# Shaping a minibinder for a type III secretion co-chaperone

How does a binder grip a helical surface where alanines offer little more than methyl groups, larger nonpolar side chains lie beside them, and polar groups can pair just as readily with water? That is the problem posed by this target, an EscE/YscE/SsaE family type III secretion needle protein co-chaperone from Vibrionaceae. All structures and binding effects here are inferred by computation, not observed in experiments.

Target sequence, possibly one domain of the protein: MTNLEKLLQSESGQEHKEAVLLKFKQAQSTVKRQLDLGCSPREYQSLLEQHKAYQAALAVIETIKYNK

Starting binder, 91 residues: PLRYLIRLQRNIHRAMRQLAAQAGDGDDEELEILELLAAASMILRRMIKAAVAADPPEAEEAEEAAQMERQEDRFYRRIRRLIRRARRRRN

Computed backbone of the complex, before any changes:
Amino acid sequence: MTNLEKLLQSESGQEHKEAVLLKFKQAQSTVKRQLDLGCSPREYQSLLEQHKAYQAALAVIETIKYNK
Amino acid sequence: PLRYLIRLQRNIHRAMRQLAAQAGDGDDEELEILELLAAASMILRRMIKAAVAADPPEAEEAEEAAQMERQEDRFYRRIRRLIRRARRRRN
Repeated sequence: MTNLEKLLQSESGQEHKEAVLLKFKQAQSTVKRQLDLGCSPREYQSLLEQHKAYQAALAVIETIKYNK
Repeated sequence: PLRYLIRLQRNIHRAMRQLAAQAGDGDDEELEILELLAAASMILRRMIKAAVAADPPEAEEAEEAAQMERQEDRFYRRIRRLIRRARRRRN
């Protein structure tokens, strides 16, 4: 079990979960902004892969059950 | 379902490989995102193992999950080593 997984399952887990979700959402916003400003074909592919990863990570973090 | 979880894991691994390639120049935010992605990937690895145990898949899906698992141990070690190296340079 990872350190993050342990923190998310603790009594303060909701606060840690929200902080991690915010970090990934902020990373997604940065990627979307870069895509909107325009980029090279290499940068475009890289940004799309990052976007997909952040969505996957959000989905994983959202599924973690913890005590409230 | 297992296929969905495997797809999520592939998406995460691709981005981790990209960020790892950039980590020599990475600022603290890039290293933190890489570390958070690695943590999410490890959680997802546990979810995949649980899904396989709960509803054993057909041979094709089972082999796909096994190949992914074999690659992950080496990959996570490489990522941890790289993050430690990058943080050491700041001290």

The binder meets the target with its helices 1 and 2. Each candidate makes substitutions in the baseline, the best binder so far, and is compared with it.

## 1. A15->L and L19->A

On binder helix 1, A15 grazes target E49, Q50 and A53, while L19 grazes target Y54. What happens when alanine and leucine trade places?

Prediction: Binding is reduced, and the baseline stays. L15 packs against target Q50, A53 and Y54, but A19 makes no lasting contact. Binder Q18 loses its packing with target S46 and E49, as does binder L37 with target Y54. These losses may outweigh the gain.

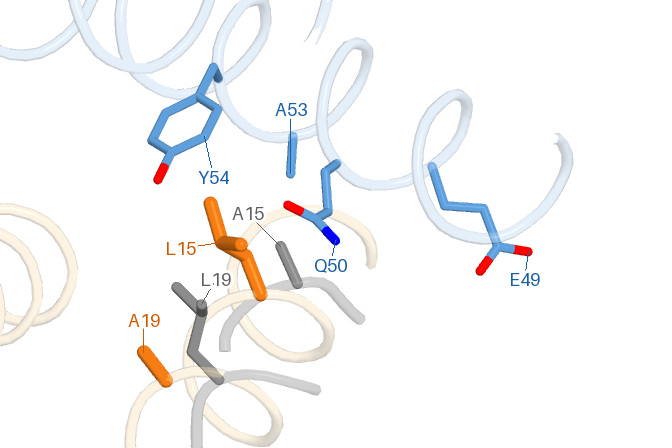
A15->L and L19->A near target E49, Q50, A53 and Y54, with old side chains gray, new ones orange and target residues blue. Each close-up shows one of several predicted models, with close polar atoms joined by dashes; the discussion ignores those that don't recur across predictions.

## 2. E32->L and A40->M

On helix 2, E32 forms a salt bridge with target K23, and A40 rests on target A57. How do leucine and methionine fare here?

Prediction: Binding is essentially unchanged, so neither is kept. L32 touches target K23 without the charge pairing, while M40 reaches target F24, A57, V60 and I61. Added nonpolar contact may offset the lost salt bridge, or neither may matter much.

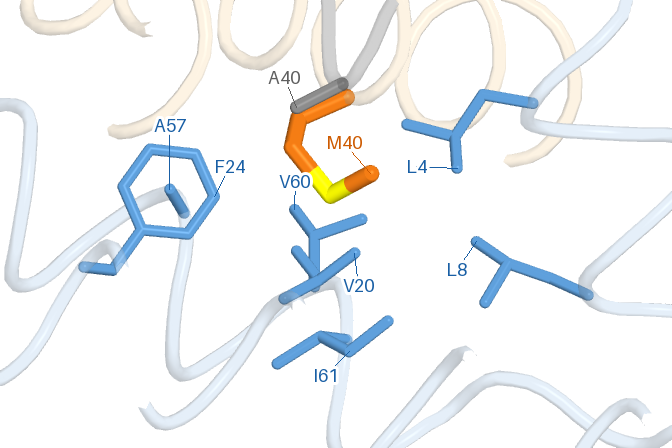
A40->M among target residues including F24, A57, V60 and I61.

## 3. L36->V and I43->W

Also on helix 2, L36 lies against target K23 and F24, and I43 against target E5, V60 and I64. What follows from shortening the first and enlarging the second?

Prediction: The candidate scores far below the baseline and is dropped. It has no reliable modelled placement, so its contacts cannot explain the result. Valine might fall short, or tryptophan might not fit.

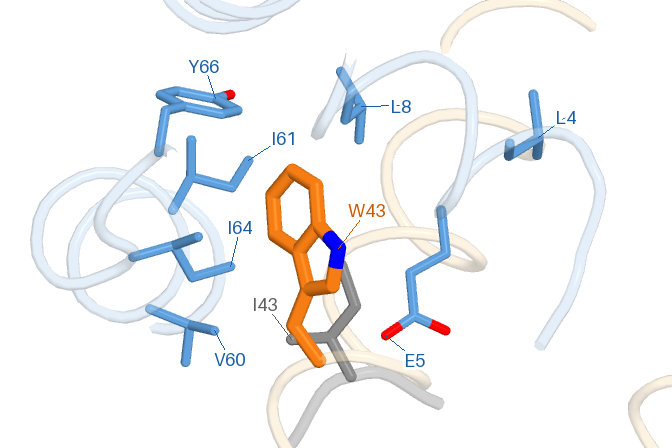
I43->W with target residues including L4, E5, V60 and I64.

## 4. L8->F and E32->Q

Binder L8, on helix 1, touches target A56, and binder E32 pairs with target K23. What do an aromatic ring and a neutral amide do in their places?

Prediction: Affinity is about the same, and the baseline stands. F8 covers target A56 and A59, while Q32 hydrogen bonds to target K23. The glutamate's charge again appears dispensable.

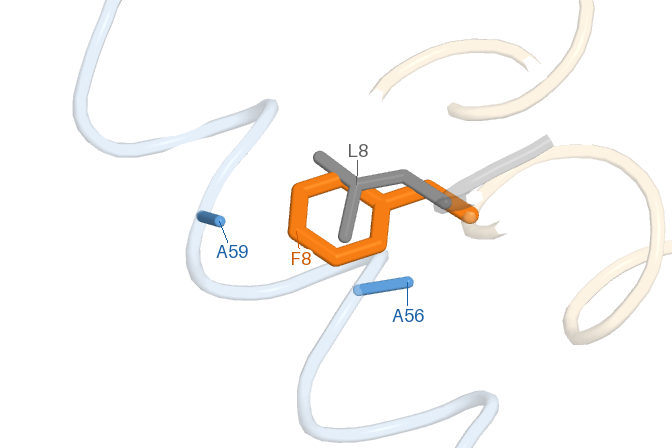
L8->F beside target A56 and A59.

## 5. Q22->K and E32->D

Q22, on helix 1, has no persistent target contact, while E32 both packs and pairs with target K23. What comes of adding a positive charge and shortening the acid?

Prediction: Binding is improved, and both substitutions enter the baseline. D32 keeps the salt bridge, binder I33 gains contact with target K23, and binder L36 with target V20. The shorter acid may let its neighbors settle against the target. K22 finds no steady partner, though its charge could contribute from a distance.

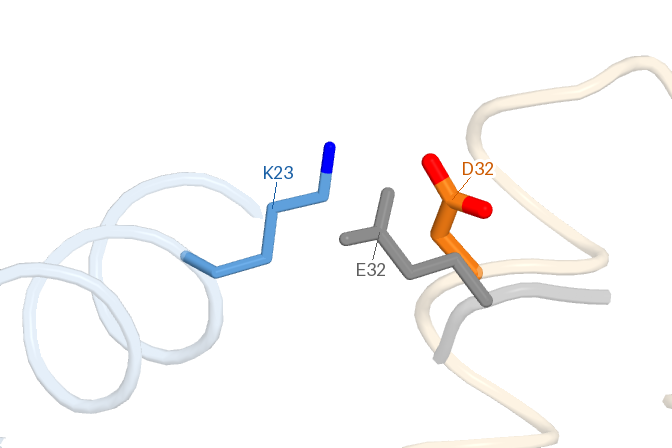
E32->D beside target K23.

## 6. A39->Q and L44->A

On helix 2, A39 sits against target L4, and L44 against target V60. How does the binder respond to lengthening one and trimming the other?

Prediction: Affinity is lower, so the pair is discarded. Q39 adds a hydrogen bond to the backbone of target L4, but A44 hardly reaches target V60. A hydrogen bond that competes with water may not repay the loss of leucine's nonpolar packing.

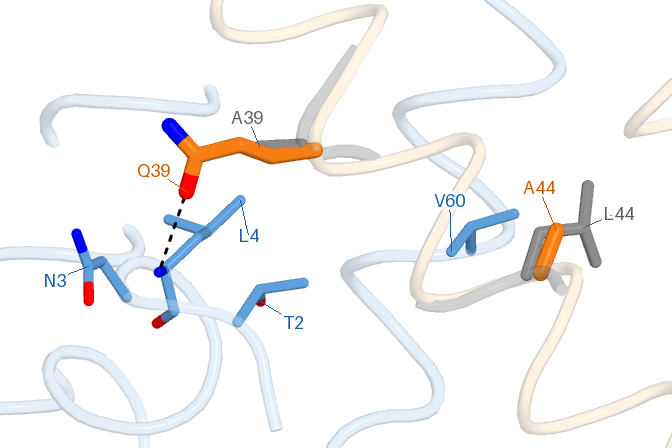
A39->Q and L44->A with target T2, N3, L4 and V60.

## 7. I12->F and Q18->V

On helix 1, I12 rests on target A56, and Q18 hydrogen bonds to target S46 and E49. What is the effect of phenylalanine and valine?

Prediction: This candidate is expected to bind far worse, and is set aside. F12 spreads over target A56, A57 and V60, but V18 cannot make the hydrogen bonds. Binder N11 also loses target K52, and binder A40 loses target A57. The ring may fit poorly in these surroundings, or the lost polar contacts may matter.

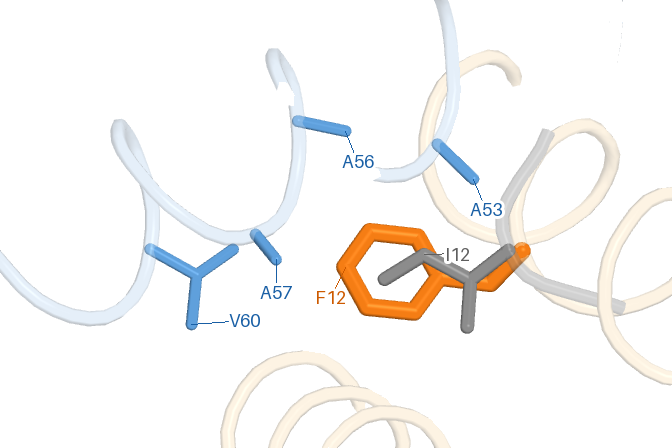
I12->F with target A53, A56, A57 and V60.

## 8. L19->E and L44->Y

Binder L19 only brushes target Y54, while binder L44 packs against target V60. What if both leucines give way to side chains that can hydrogen bond?

Prediction: Binding is greatly reduced, and both leucines stay. E19 bonds to target Y54, and Y44 to the backbone of target A56, but binder Q18 loses its bond to target E49. Stripping water from the new polar groups, or accommodating tyrosine's ring, may cost more than the bonds return.

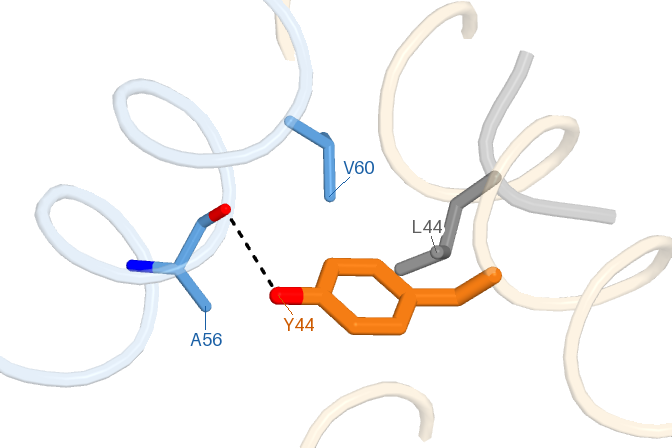
L44->Y beside target A56 and V60.

## 9. N11->H and L19->F

On helix 1, N11 leans on target K52, and L19 skims target Y54. Does a ring at each position change anything?

Prediction: The candidate scores about level with the baseline and is not adopted. H11 keeps target K52 and hydrogen bonds to target E49, while F19 meets target Q50. Binder Q18 loses its own bond to E49, so one interaction may simply replace another.

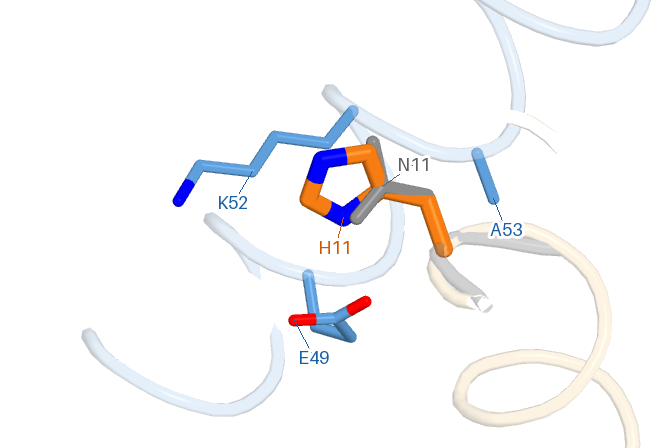
N11->H with target E49, K52 and A53.

## 10. Y4->W and A15->N

Two helix 1 residues make only glancing contact, Y4 with target A59 and A15 with target E49, Q50 and A53. What happens when both grow?

Prediction: The pair is expected to reduce affinity and is left behind. W4 still only grazes target A59. N15 packs against target Q50 and A53 but makes no hydrogen bond across the interface, so partly burying its amide may be costly.

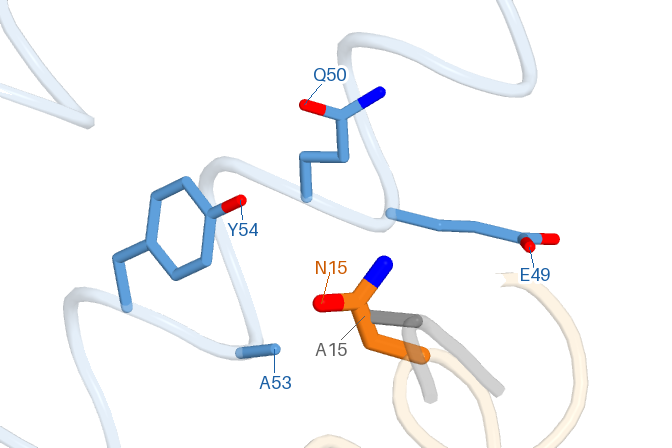
A15->N with target E49, Q50, A53 and Y54.

## 11. A15->H and Q18->H

Binder A15 lightly touches target E49, Q50 and A53, and binder Q18 bonds to target S46 and E49. How does histidine serve at both positions?

Prediction: Binding is about unchanged, and the baseline holds. H15 packs against target Q50, A53 and Y54 and hydrogen bonds to that tyrosine, while H18 merely brushes target S46. The new bond may compensate for those lost, which suggests that size alone does not govern position 15.

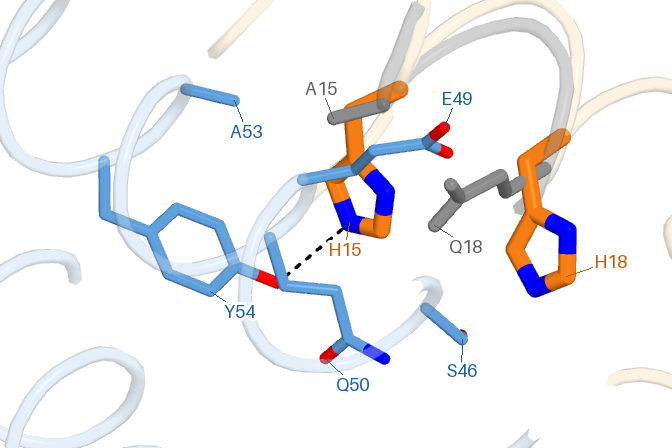
A15->H and Q18->H with target S46, E49, Q50, A53 and Y54.

## 12. Q18->W and I43->F

Binder Q18 bonds to target S46 and E49, and binder I43 sits among target L4, E5, V60 and I64. What do large aromatic replacements bring?

Prediction: Affinity is much lower, so neither carries forward. W18 touches target S46 without the hydrogen bonds, and F43 retains target E5 and I64 but loses L4 and V60. A flat ring may suit this spot less well than branched isoleucine, though W18 could share the cost.

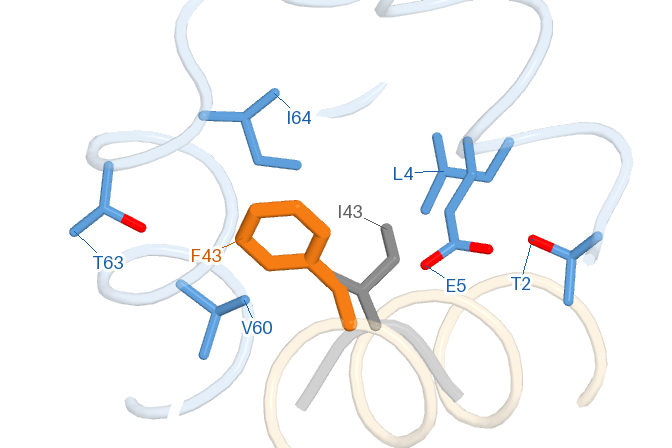
I43->F with target residues including L4, E5, V60 and I64.

## 13. A39->G and M42->E

On helix 2, A39 touches target L4, and M42 touches target T2 in a loop. What follows from removing a methyl group and introducing an acid?

Prediction: Affinity hardly moves, and the baseline is retained. G39 only skims target T2 and L4, while E42 still rests on T2. These contacts near the target's amino terminus seem forgiving.

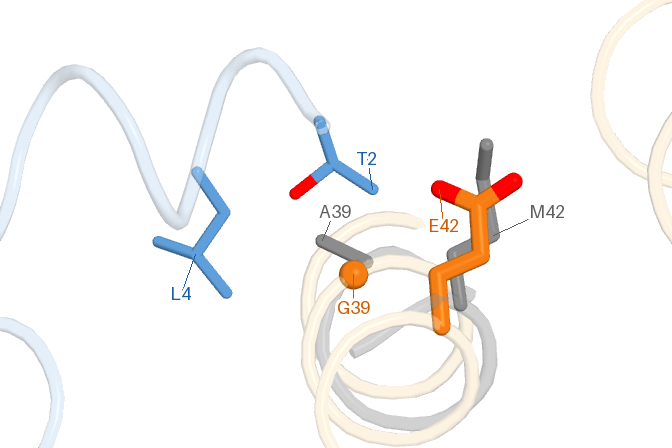
A39->G and M42->E beside target T2 and L4.

## 14. I12->F and A15->G

Binder I12 contacts target A56, and A15, a helical turn away, grazes target E49, Q50 and A53. What if the first grows while the second loses its side chain?

Prediction: The candidate is expected to bind better and becomes the baseline. F12 spans target A56, A57 and V60, G15 remains in light contact, and binder L37 gains target A53. Binder A40 and I43 lose target A57 and I64, respectively. F12 has the same partners in candidate 7, so those contacts alone do not explain the gain. Glycine may give the helix room to seat the ring, or retaining Q18 may help.

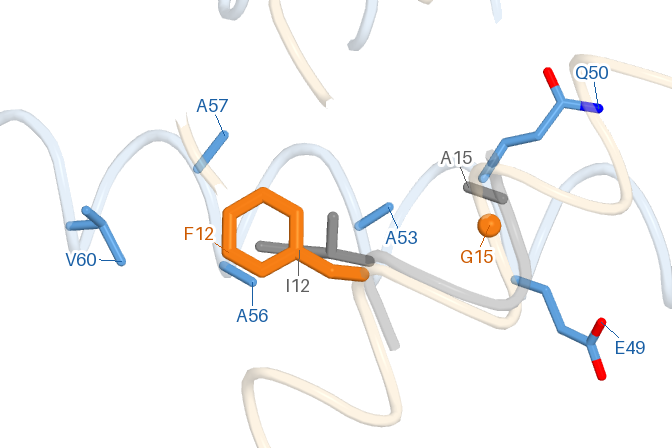
I12->F and A15->G with target E49, Q50, A53, A56, A57 and V60.

## 15. P1->S and Q18->V

P1, in the binder's opening loop, has no lasting target contact, while Q18 packs against and bonds to target S46 and E49. How do serine and valine compare?

Prediction: Binding is effectively unchanged, and neither is taken up. S1 finds no steady partner, and V18 packs against target S46, E49 and Q50, so the hydrogen bonds appear replaceable here. Only S1 and G15 distinguish this sequence from candidate 7, suggesting that glycine is what lets F12 and V18 work together.

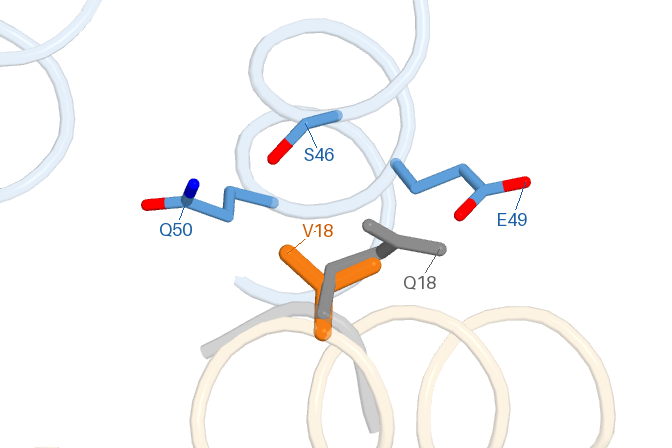
Q18->V with target S46, E49 and Q50.

## 16. L36->N and L44->F

On helix 2, L36 contacts target V20, K23 and F24, and L44 contacts target V60. What results from an amide at the first and a ring at the second?

Prediction: Affinity falls far below that of the baseline, which stays. N36 keeps only target F24, F44 still touches just V60, and binder I43 trades target L4 for I64. A polar group probably suits the nonpolar patch poorly, and the ring may shift nearby packing.

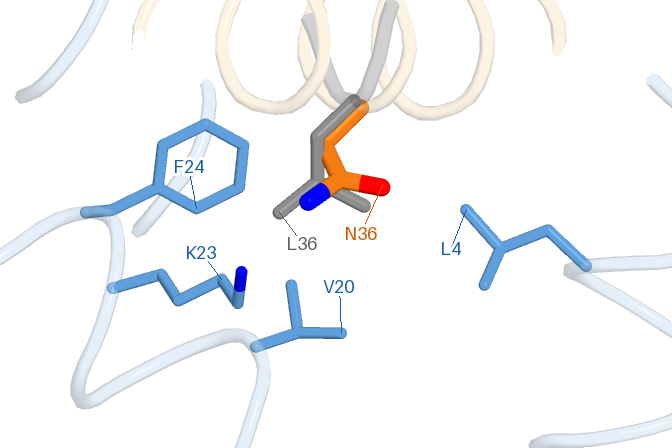
L36->N with target L4, V20, K23 and F24.

## What the predictions favor

The best design overall is candidate 14, which carries I12->F, A15->G, Q22->K and E32->D. It is predicted to bind better than the start, with a confidently modelled interface.

Final binder: PLRYLIRLQRNFHRGMRQLAAKAGDGDDEELDILELLAAASMILRRMIKAAVAADPPEAEEAEEAAQMERQEDRFYRRIRRLIRRARRRRN

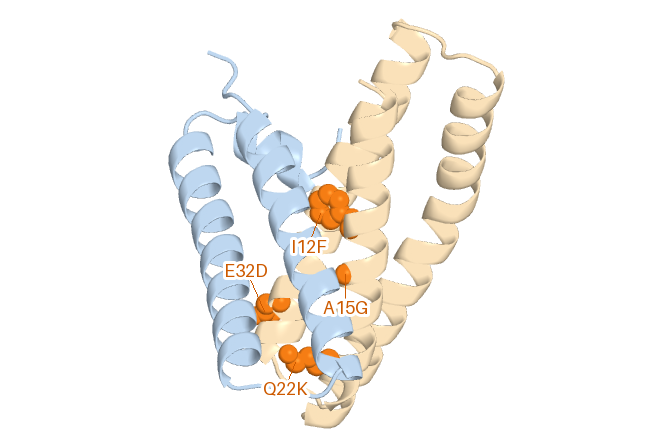
The whole final complex, with the target pale blue, the binder pale orange and side chains that differ from the start as orange spheres.

The predictions favor a nonpolar core of well-matched shapes. On binder helix 1, F12 covers target A56, A57 and V60, and is favored together with glycine at 15. On helix 2, I33, L36 and L37 cover the patch around target F24 and Y54, while I43 and L44 meet target V60. Positions 36, 43 and 44 appear to want leucine or isoleucine, as in the starting design. Every candidate that alters one scores below its baseline, though always alongside another substitution.

The polar contacts allow more choice. Binder Q18 bonds to target S46 and E49, but valine is tolerated in the design with F12 and G15. Binder R46 pairs with target E5 and is untested. D32 is favored together with K22, although its salt bridge is not among the final model's steady contacts.

The predictions argue against aromatic rings at binder positions 43 and 44, trimming L44, making position 36 smaller or polar, and enlarging position 15 without a hydrogen bond partner. They favor preserving the core's packing over adding hydrogen bonds at its expense.